How does a small helical protein grip a surface that mixes oily side chains with charged ones? It has to cover the nonpolar patches while finding partners for any polar groups it buries. That is the problem posed by this site on peptidyl-prolyl cis-trans isomerase. Nothing here comes from a binding measurement: every structure and outcome is computed.

The target sequence is: MTTSPIATATATMHTNRGDIKIALFGNHAPKTVANFVGLAQGTKEYSTTNASGGSSGPFYDGAVFHRVIGGFMIQGGDPTGTGRGGPGYKFEDEFHPELVFDKPYLLAMANAGPGTNGSQFFITVGQTPHLNRKHTIFGEVVDPDSRGVVDAIANTATDRGDRPTEPVVIESVTVS

The starting design, a 76-residue minibinder, is: MSRRLRRLLELILRFVEEIEDEEAREFYAEEIRELMAGGPTERELRKALSFAITVHRGGLDPPSEEEMEEIERQAR

Folding the sequences together gives this model.
């Protein structure tokens, strides 16, 4: 039996390819949602340079989806765009038994192993059960127009390192 | 099926069979069966191998082209 999570907020990523509305699961992954929202709004402290080149304020403004793999996921949230950047801190995973990678369009944290969540995230475009209990799921793209934007990003031309040849940029993130 | 395609399939199946999580292993085994039923090209099998390695590693990182070439060369 699957349980439909209740969203506690909605984030809208305003990208140069369109808007992506994302339901956030603050009751299932409260630390992760608070981290994402805080970085997005510039209300969470971080010790690294943000995506606009500043040391404070909205962390993701100007960040790219630096890794895009059609049929799998789109990954962003690294202010350096290299895949090695983050906010200067790490925090624990928040696995909920009812949140599994059994459908596409889930928002989850990228990491480098247990308890290494920072700022990087990905949105799936297929089922990815091999990621179950390895990546905190904290949101879902429900809106059909937003899913269309995610799909278009997932199918954009990329280089040999899965980097979009024309940058896909998060211009701002609003939370409601 | 050519020797090249059979070698790619054998590698794919080996990585899929070694996936730790039973549910994931069964899911990807079925995906491979569906791919094979469609008469896949070498390109399609190479993409499937890259993804099988990614899945087997349990993460988000596909092998580099250099790693792919090395794995394919050493397949026996």
């Amino acid at each position: 039996m699957t349980t439909s999570p209740i969203a506690t907020a909605t984030a809208t990523m305003h990208t140069n390819r369109g808007d992506i509305k994302i339901a956030l699961f603050g009751n299932h992954a409260p630390k992760t949602v608070a981290n994402f929202v805080g970085l997005a709004q510039g209300t969470k402290e971080y010790s690294t340079t943000n995506a606009s080149g500043g040391s404070s304020g909205p962390f993701y403004d100007g960040a790219v989806f630096h890794r895009v793999i059609g049929g799998f996921m789109i990954q962003g949230g690294d202010p350096t765009g290299t895949g090695r950047g983050g906010p200067g801190y790490k925090f624990e995973d928040e696995f909920h038994p009812e949140l599994v990678f059994d459908k596409p369009y889930l928002l989850a944290m990228a990491n480098a192993g247990p308890g290494t969540n920072g700022s990087q995230f990905f949105i799936t475009v297929g089922q990815t059960p091999h990621l179950n209990r390895k990546h905190t799921i904290f949101g879902e793209v429900v809106d059909p127009d937003s899913r269309g934007v995610v799909d278009a990003i997932a199918n954009t031309a990329t280089d040999r390192g899965d980097r979009p040849t024309e940058p896909v940029v998060i211009e701002s993130v609003t939370v409601s | 099926m050519s020797r090249r395609l059979r070698r790619l399939l054998e590698l794919i199946l080996r990585f899929v069979e070694e996936i730790e999580d039973e549910e994931a292993r069964e899911f990807y085994a079925e995906e491979i069966r569906e791919l094979m039923a469609g008469g896949p090209t070498e390109r399609e099998l190479r993409k499937a191998l890259s993804f099988a390695i990614t899945v087997h590693r349990g993460g988000l990182d596909p092998p580099s082209e250099e790693e792919m070439e090395e794995i394919e060369r050493q397949a026996r």

Each step mutates the running best, initially this design, and is compared with it.

What happens with T54A, in the binder's third helix, and L60P, in the following loop? The pair is predicted to weaken binding sharply. T54 only grazes the target, but L60 lies against the target's F72, A110, F122, L131 and H135 and forms a backbone hydrogen bond with its R67. The mutant has no reliably modelled position. Proline may distort this loop, though T54A could contribute.

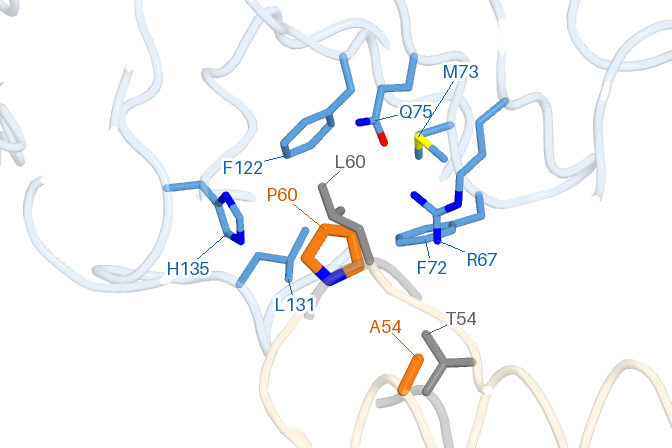
L60P and T54A near the target's R67, F72 and F122, with old side chains gray, new ones orange and target residues blue. Here and below, any dashes link polar atoms that lie close in one sampled model; some don't hold up in repeat predictions, and the text doesn't count them.

How about F51M, in the third helix, with L60I? Together they are predicted to strengthen binding, and they become part of the running best. M51 rests on the target's F72, as phenylalanine did, and I60 keeps all of leucine's partners. Flexible methionine or differently branched isoleucine may fit more snugly, but the unchanged contacts cannot say which.

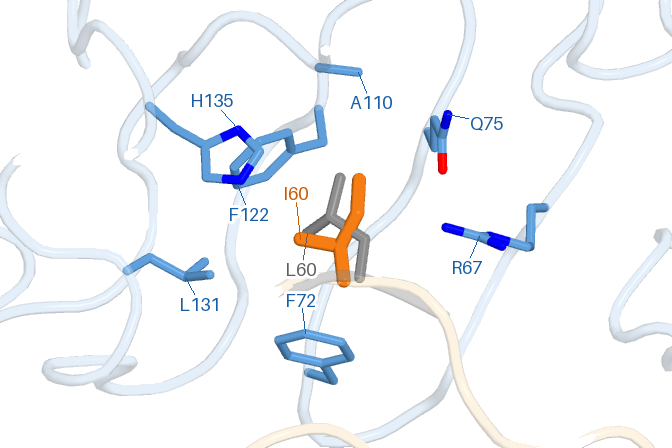
L60I among the target's R67, F72, A110, F122, L131 and H135.

What do K47R in the third helix and G59D in the loop do? They are expected to hurt badly. Position 47 still hydrogen-bonds to the backbone of the target's G70, and the backbone at 59 still bonds to the target's H130. Next door, however, I60 loses its hydrogen bond to the target's R67. Perhaps the loop needs a shape that glycine adopts more easily.

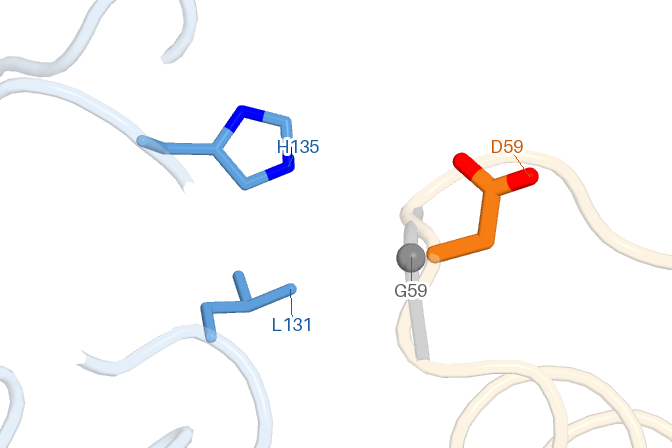
G59D beside the target's L131 and H135.

And D21N, in an earlier loop, with F27I in the second helix? This step is predicted to impair binding. D21's salt bridge to the target's R133 gives way to N21 contacts with its P129 and H130. I27 still touches the target's Q127 and P129, and the binder's E23 reaches P129 too, but the binder's Y28 loses both P129 and H130. Either the missing charge or the displaced tyrosine could be responsible.

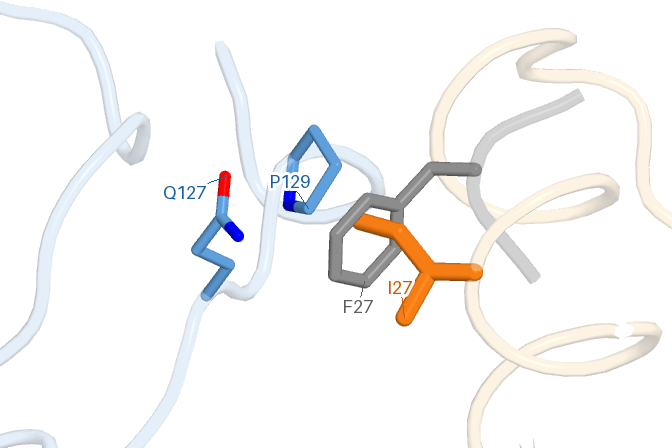
F27I next to the target's Q127 and P129.

What comes of T54Q, G58L and G59Q? Binding is predicted to weaken greatly. Beforehand, T54 leans on the target's F72, G58 skims its H130, L131 and K134, and G59 bonds to H130. Afterwards, the binder cannot be placed with confidence. Three larger side chains may crowd the end of the helix and its loop.

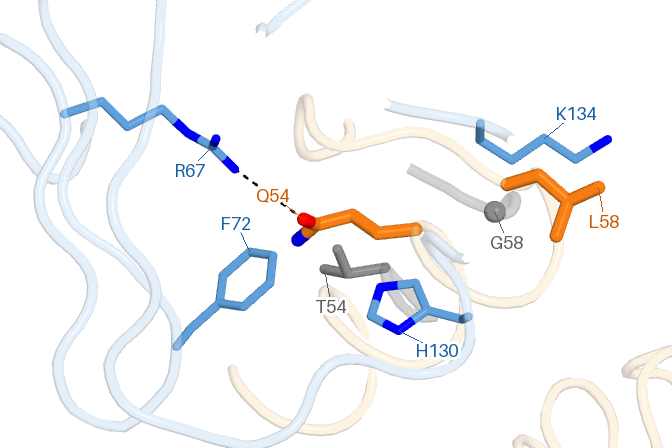
T54Q and G58L with the target's R67, F72, H130 and K134.

How do A24Y in the second helix and E65D in the fourth fare? They are expected to hurt a great deal. A24 sits against the target's P129 and H130, and E65 against its R160, but the mutant yields no dependable arrangement. Tyrosine may be too bulky for alanine's space, and aspartate has less reach than glutamate.

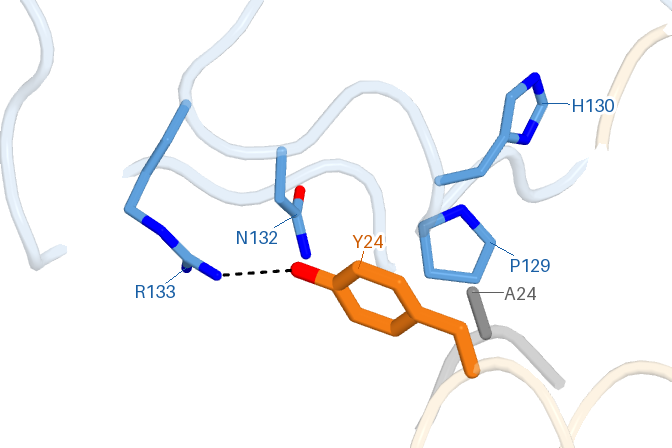
A24Y near the target's P129, H130, N132 and R133.

What if F27I comes with G38R, also in the second helix? Again the mutations are predicted to weaken binding. Position 38 has no lasting target contact in either form, while I27 keeps the target's Q127 and P129. The binder's E23 gains P129 and its G58 bonds to the target's K134, yet Y28 once more lets go of P129 and H130. The repetition suggests that F27's ring helps position its neighbour.

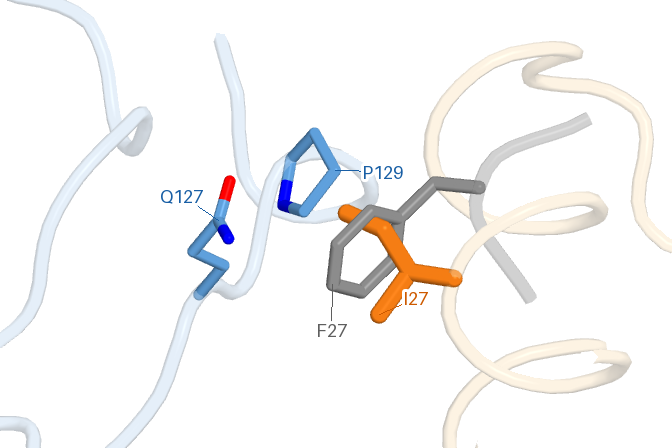
F27I with the target's Q127 and P129.

What follows from E31Q in the second helix, with R43F and S50R in the third? The trio is predicted to improve binding, and all three are carried forward. None of the old residues holds the target steadily, nor do Q31 and F43. R50, however, forms a salt bridge with the target's D162. Arginine's long, positive side chain is the likeliest source of the gain, although it is not tested alone.

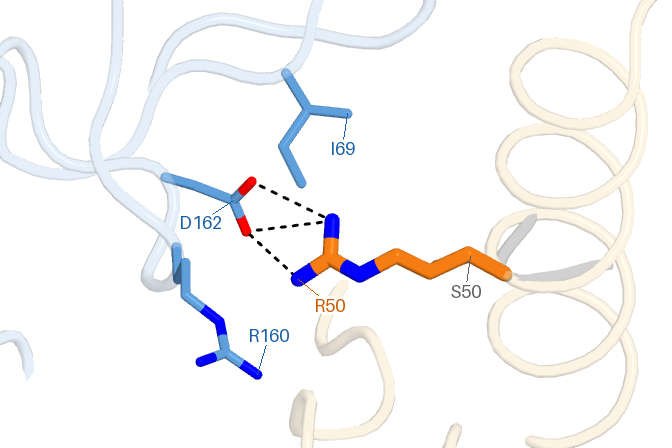
S50R near the target's I69, R160 and D162.

What about R50Q with V55I, both in the third helix? A large loss of binding is predicted. Neutral glutamine gives up the bridge to the target's D162. I55 touches the target's H130 as valine did, but I60 slips off the target's H135. Lost charge and added bulk may both matter.

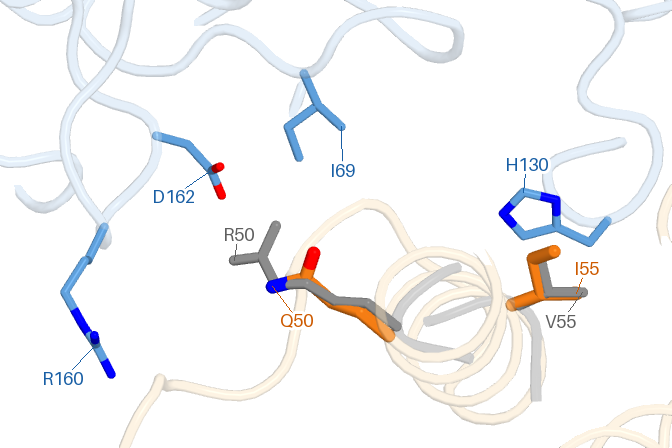
R50Q and V55I with the target's I69, H130, R160 and D162.

Where do F27R, V55I and G58N lead? They are predicted to impair binding severely. The binder's R27 keeps the target's Q127 but loses its P129, I55 stays on its H130, and N58 settles against its K134. Although E23 picks up P129, both A24 and Y28 leave it, and Y28's hydrogen bond to H130 breaks. Charged arginine is probably a poor replacement for a flat ring against proline.

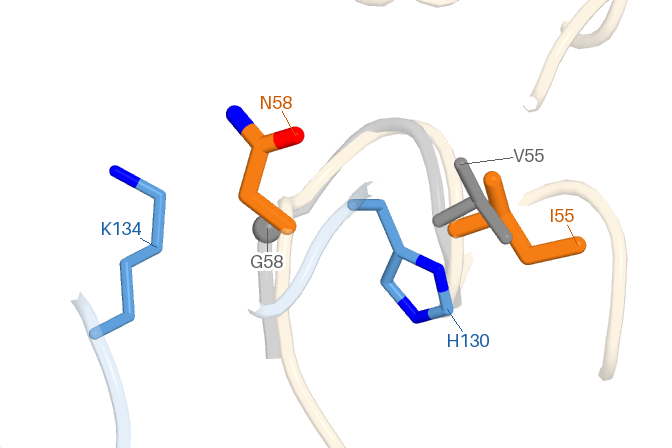
G58N and V55I beside the target's H130 and K134.

What is the effect of the loop mutations D61N and P62I, together with E65R? They are expected to hurt considerably. D61 and E65 lose their salt bridges to the target's R67 and R160 respectively, while I62 keeps proline's contact with the target's I69. R65 hydrogen-bonds to the target's T158, D159 and R160, largely through their backbone, and the binder's E66 meets R160. These additions apparently cannot replace acids facing arginines.

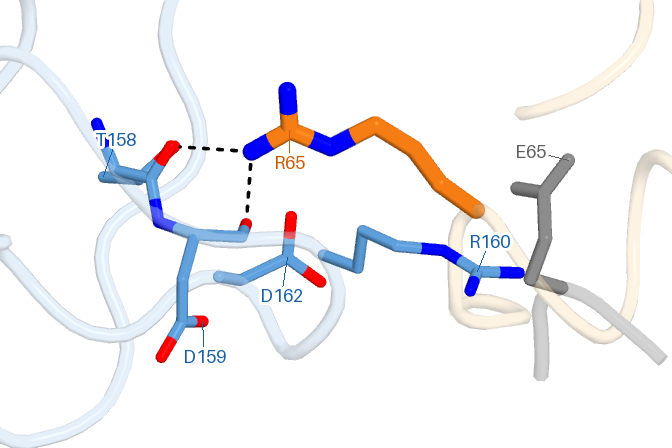
E65R with the target's T158, D159, R160 and D162.

How does F27I behave alongside E69D, in the binder's fourth helix? The combination is predicted to weaken binding markedly. D69 turns a faint contact with the target's R160 into a salt bridge, but I27 loses the target's Q127. The binder's Y28 bonds to Q127's backbone and stops packing against the target's H130. A new charge pair, then, does not guarantee a better design.

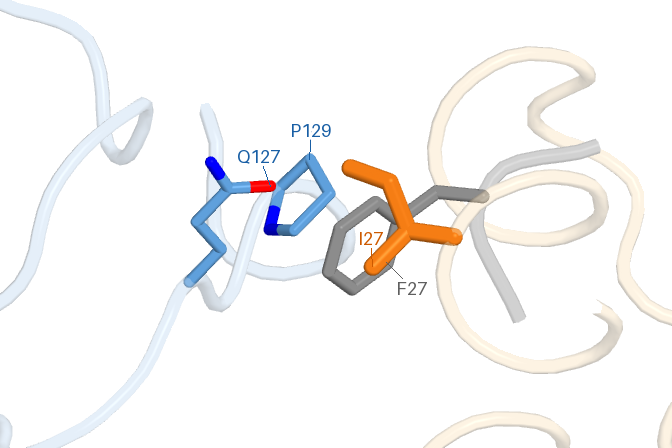
F27I facing the target's Q127 and P129.

And P62I with E69A? Binding is predicted to be strongly impaired. I62 touches the target's F72 as well as its I69, while the binder's A69 drops glutamate's slight contact with the target's R160. The unmutated D61 loses its bridge to the target's R67, which suggests that proline's rigidity helps aim that acid.

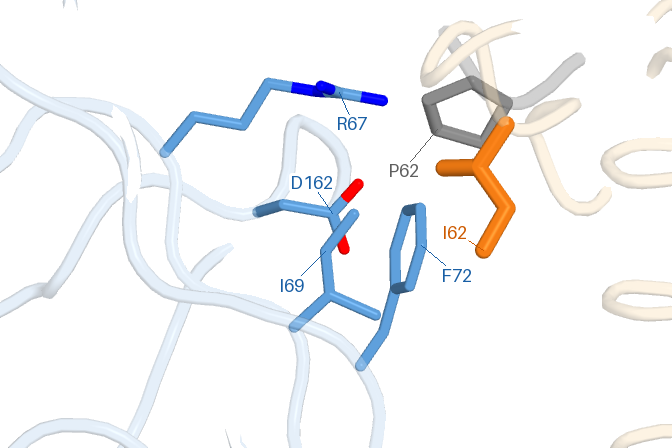
P62I among the target's R67, I69, F72 and D162.

What results from F27I with R50A? This step is expected to hurt heavily. Alanine cannot bridge to the target's D162, and T54 comes off the target's F72. I27 retains the target's Q127 and P129 and E23 gains P129, but Y28 loses P129 and its hydrogen bond to H130. Both helices seem to loosen their hold.

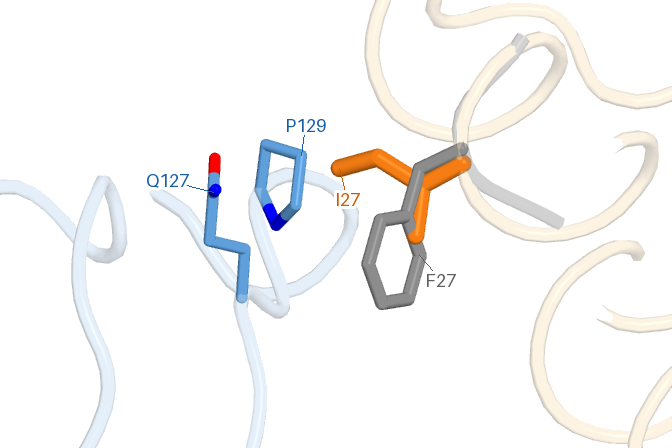
F27I by the target's Q127 and P129, with the old binder laid onto the new pose.

What if R50A is paired with M51F, restoring the original phenylalanine? The two are predicted to weaken binding substantially. F51 covers the target's F72 as methionine did, but the bridge to its D162 disappears and I60 loses its H135. Every replacement of R50 fares poorly, which supports a role for that bridge, though each comes with a second mutation.

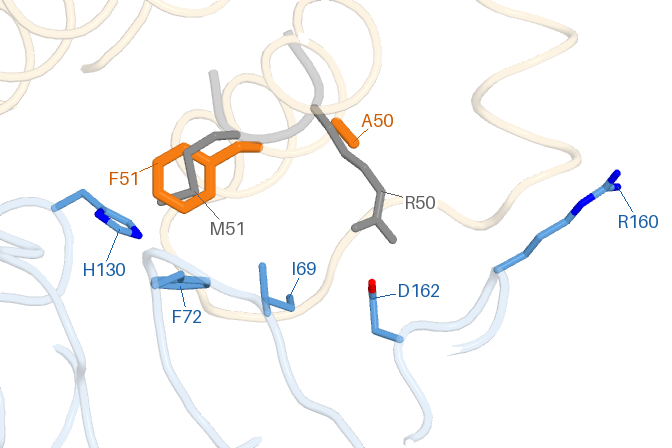
M51F and R50A with the target's I69, F72, H130, R160 and D162.

The best design overall carries F51M, L60I, E31Q, R43F and S50R. It is predicted to bind far more strongly than the start, with a confidently modelled interface.

Its sequence is: MSRRLRRLLELILRFVEEIEDEEAREFYAEQIRELMAGGPTEFELRKALRMAITVHRGGIDPPSEEEMEEIERQAR

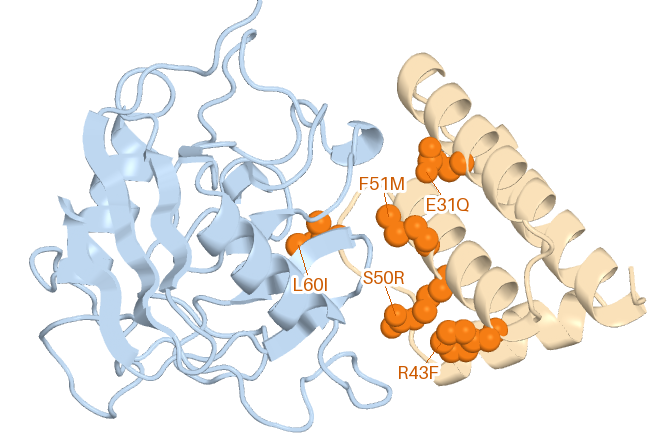
The final complex, with the target pale blue, the binder pale orange and side chains that differ from the start as orange spheres.

So what does this target want? The predictions favor a branched nonpolar residue at binder position 60, here isoleucine, against the target's F72, A110, F122, L131 and H135, with its backbone bonded to R67. Around it they favor the binder's flexible G58 and G59 and rigid P62. The binder's M51 and T54 cover the target's F72, while small A24, aromatic F27 and Y28, and compact V55 fit the target's stretch from Q127 to H130. Complementary charges complete the interface: binder R50 with target D162, binder D61 with target R67, and binder E65 with target R160.

Because the mutations come in groups, the warnings are inferences. The predictions argue against proline at 60, added bulk at 24, 55, 58 or 59, removing the ring at 27 or the proline at 62, and giving up those charge pairs.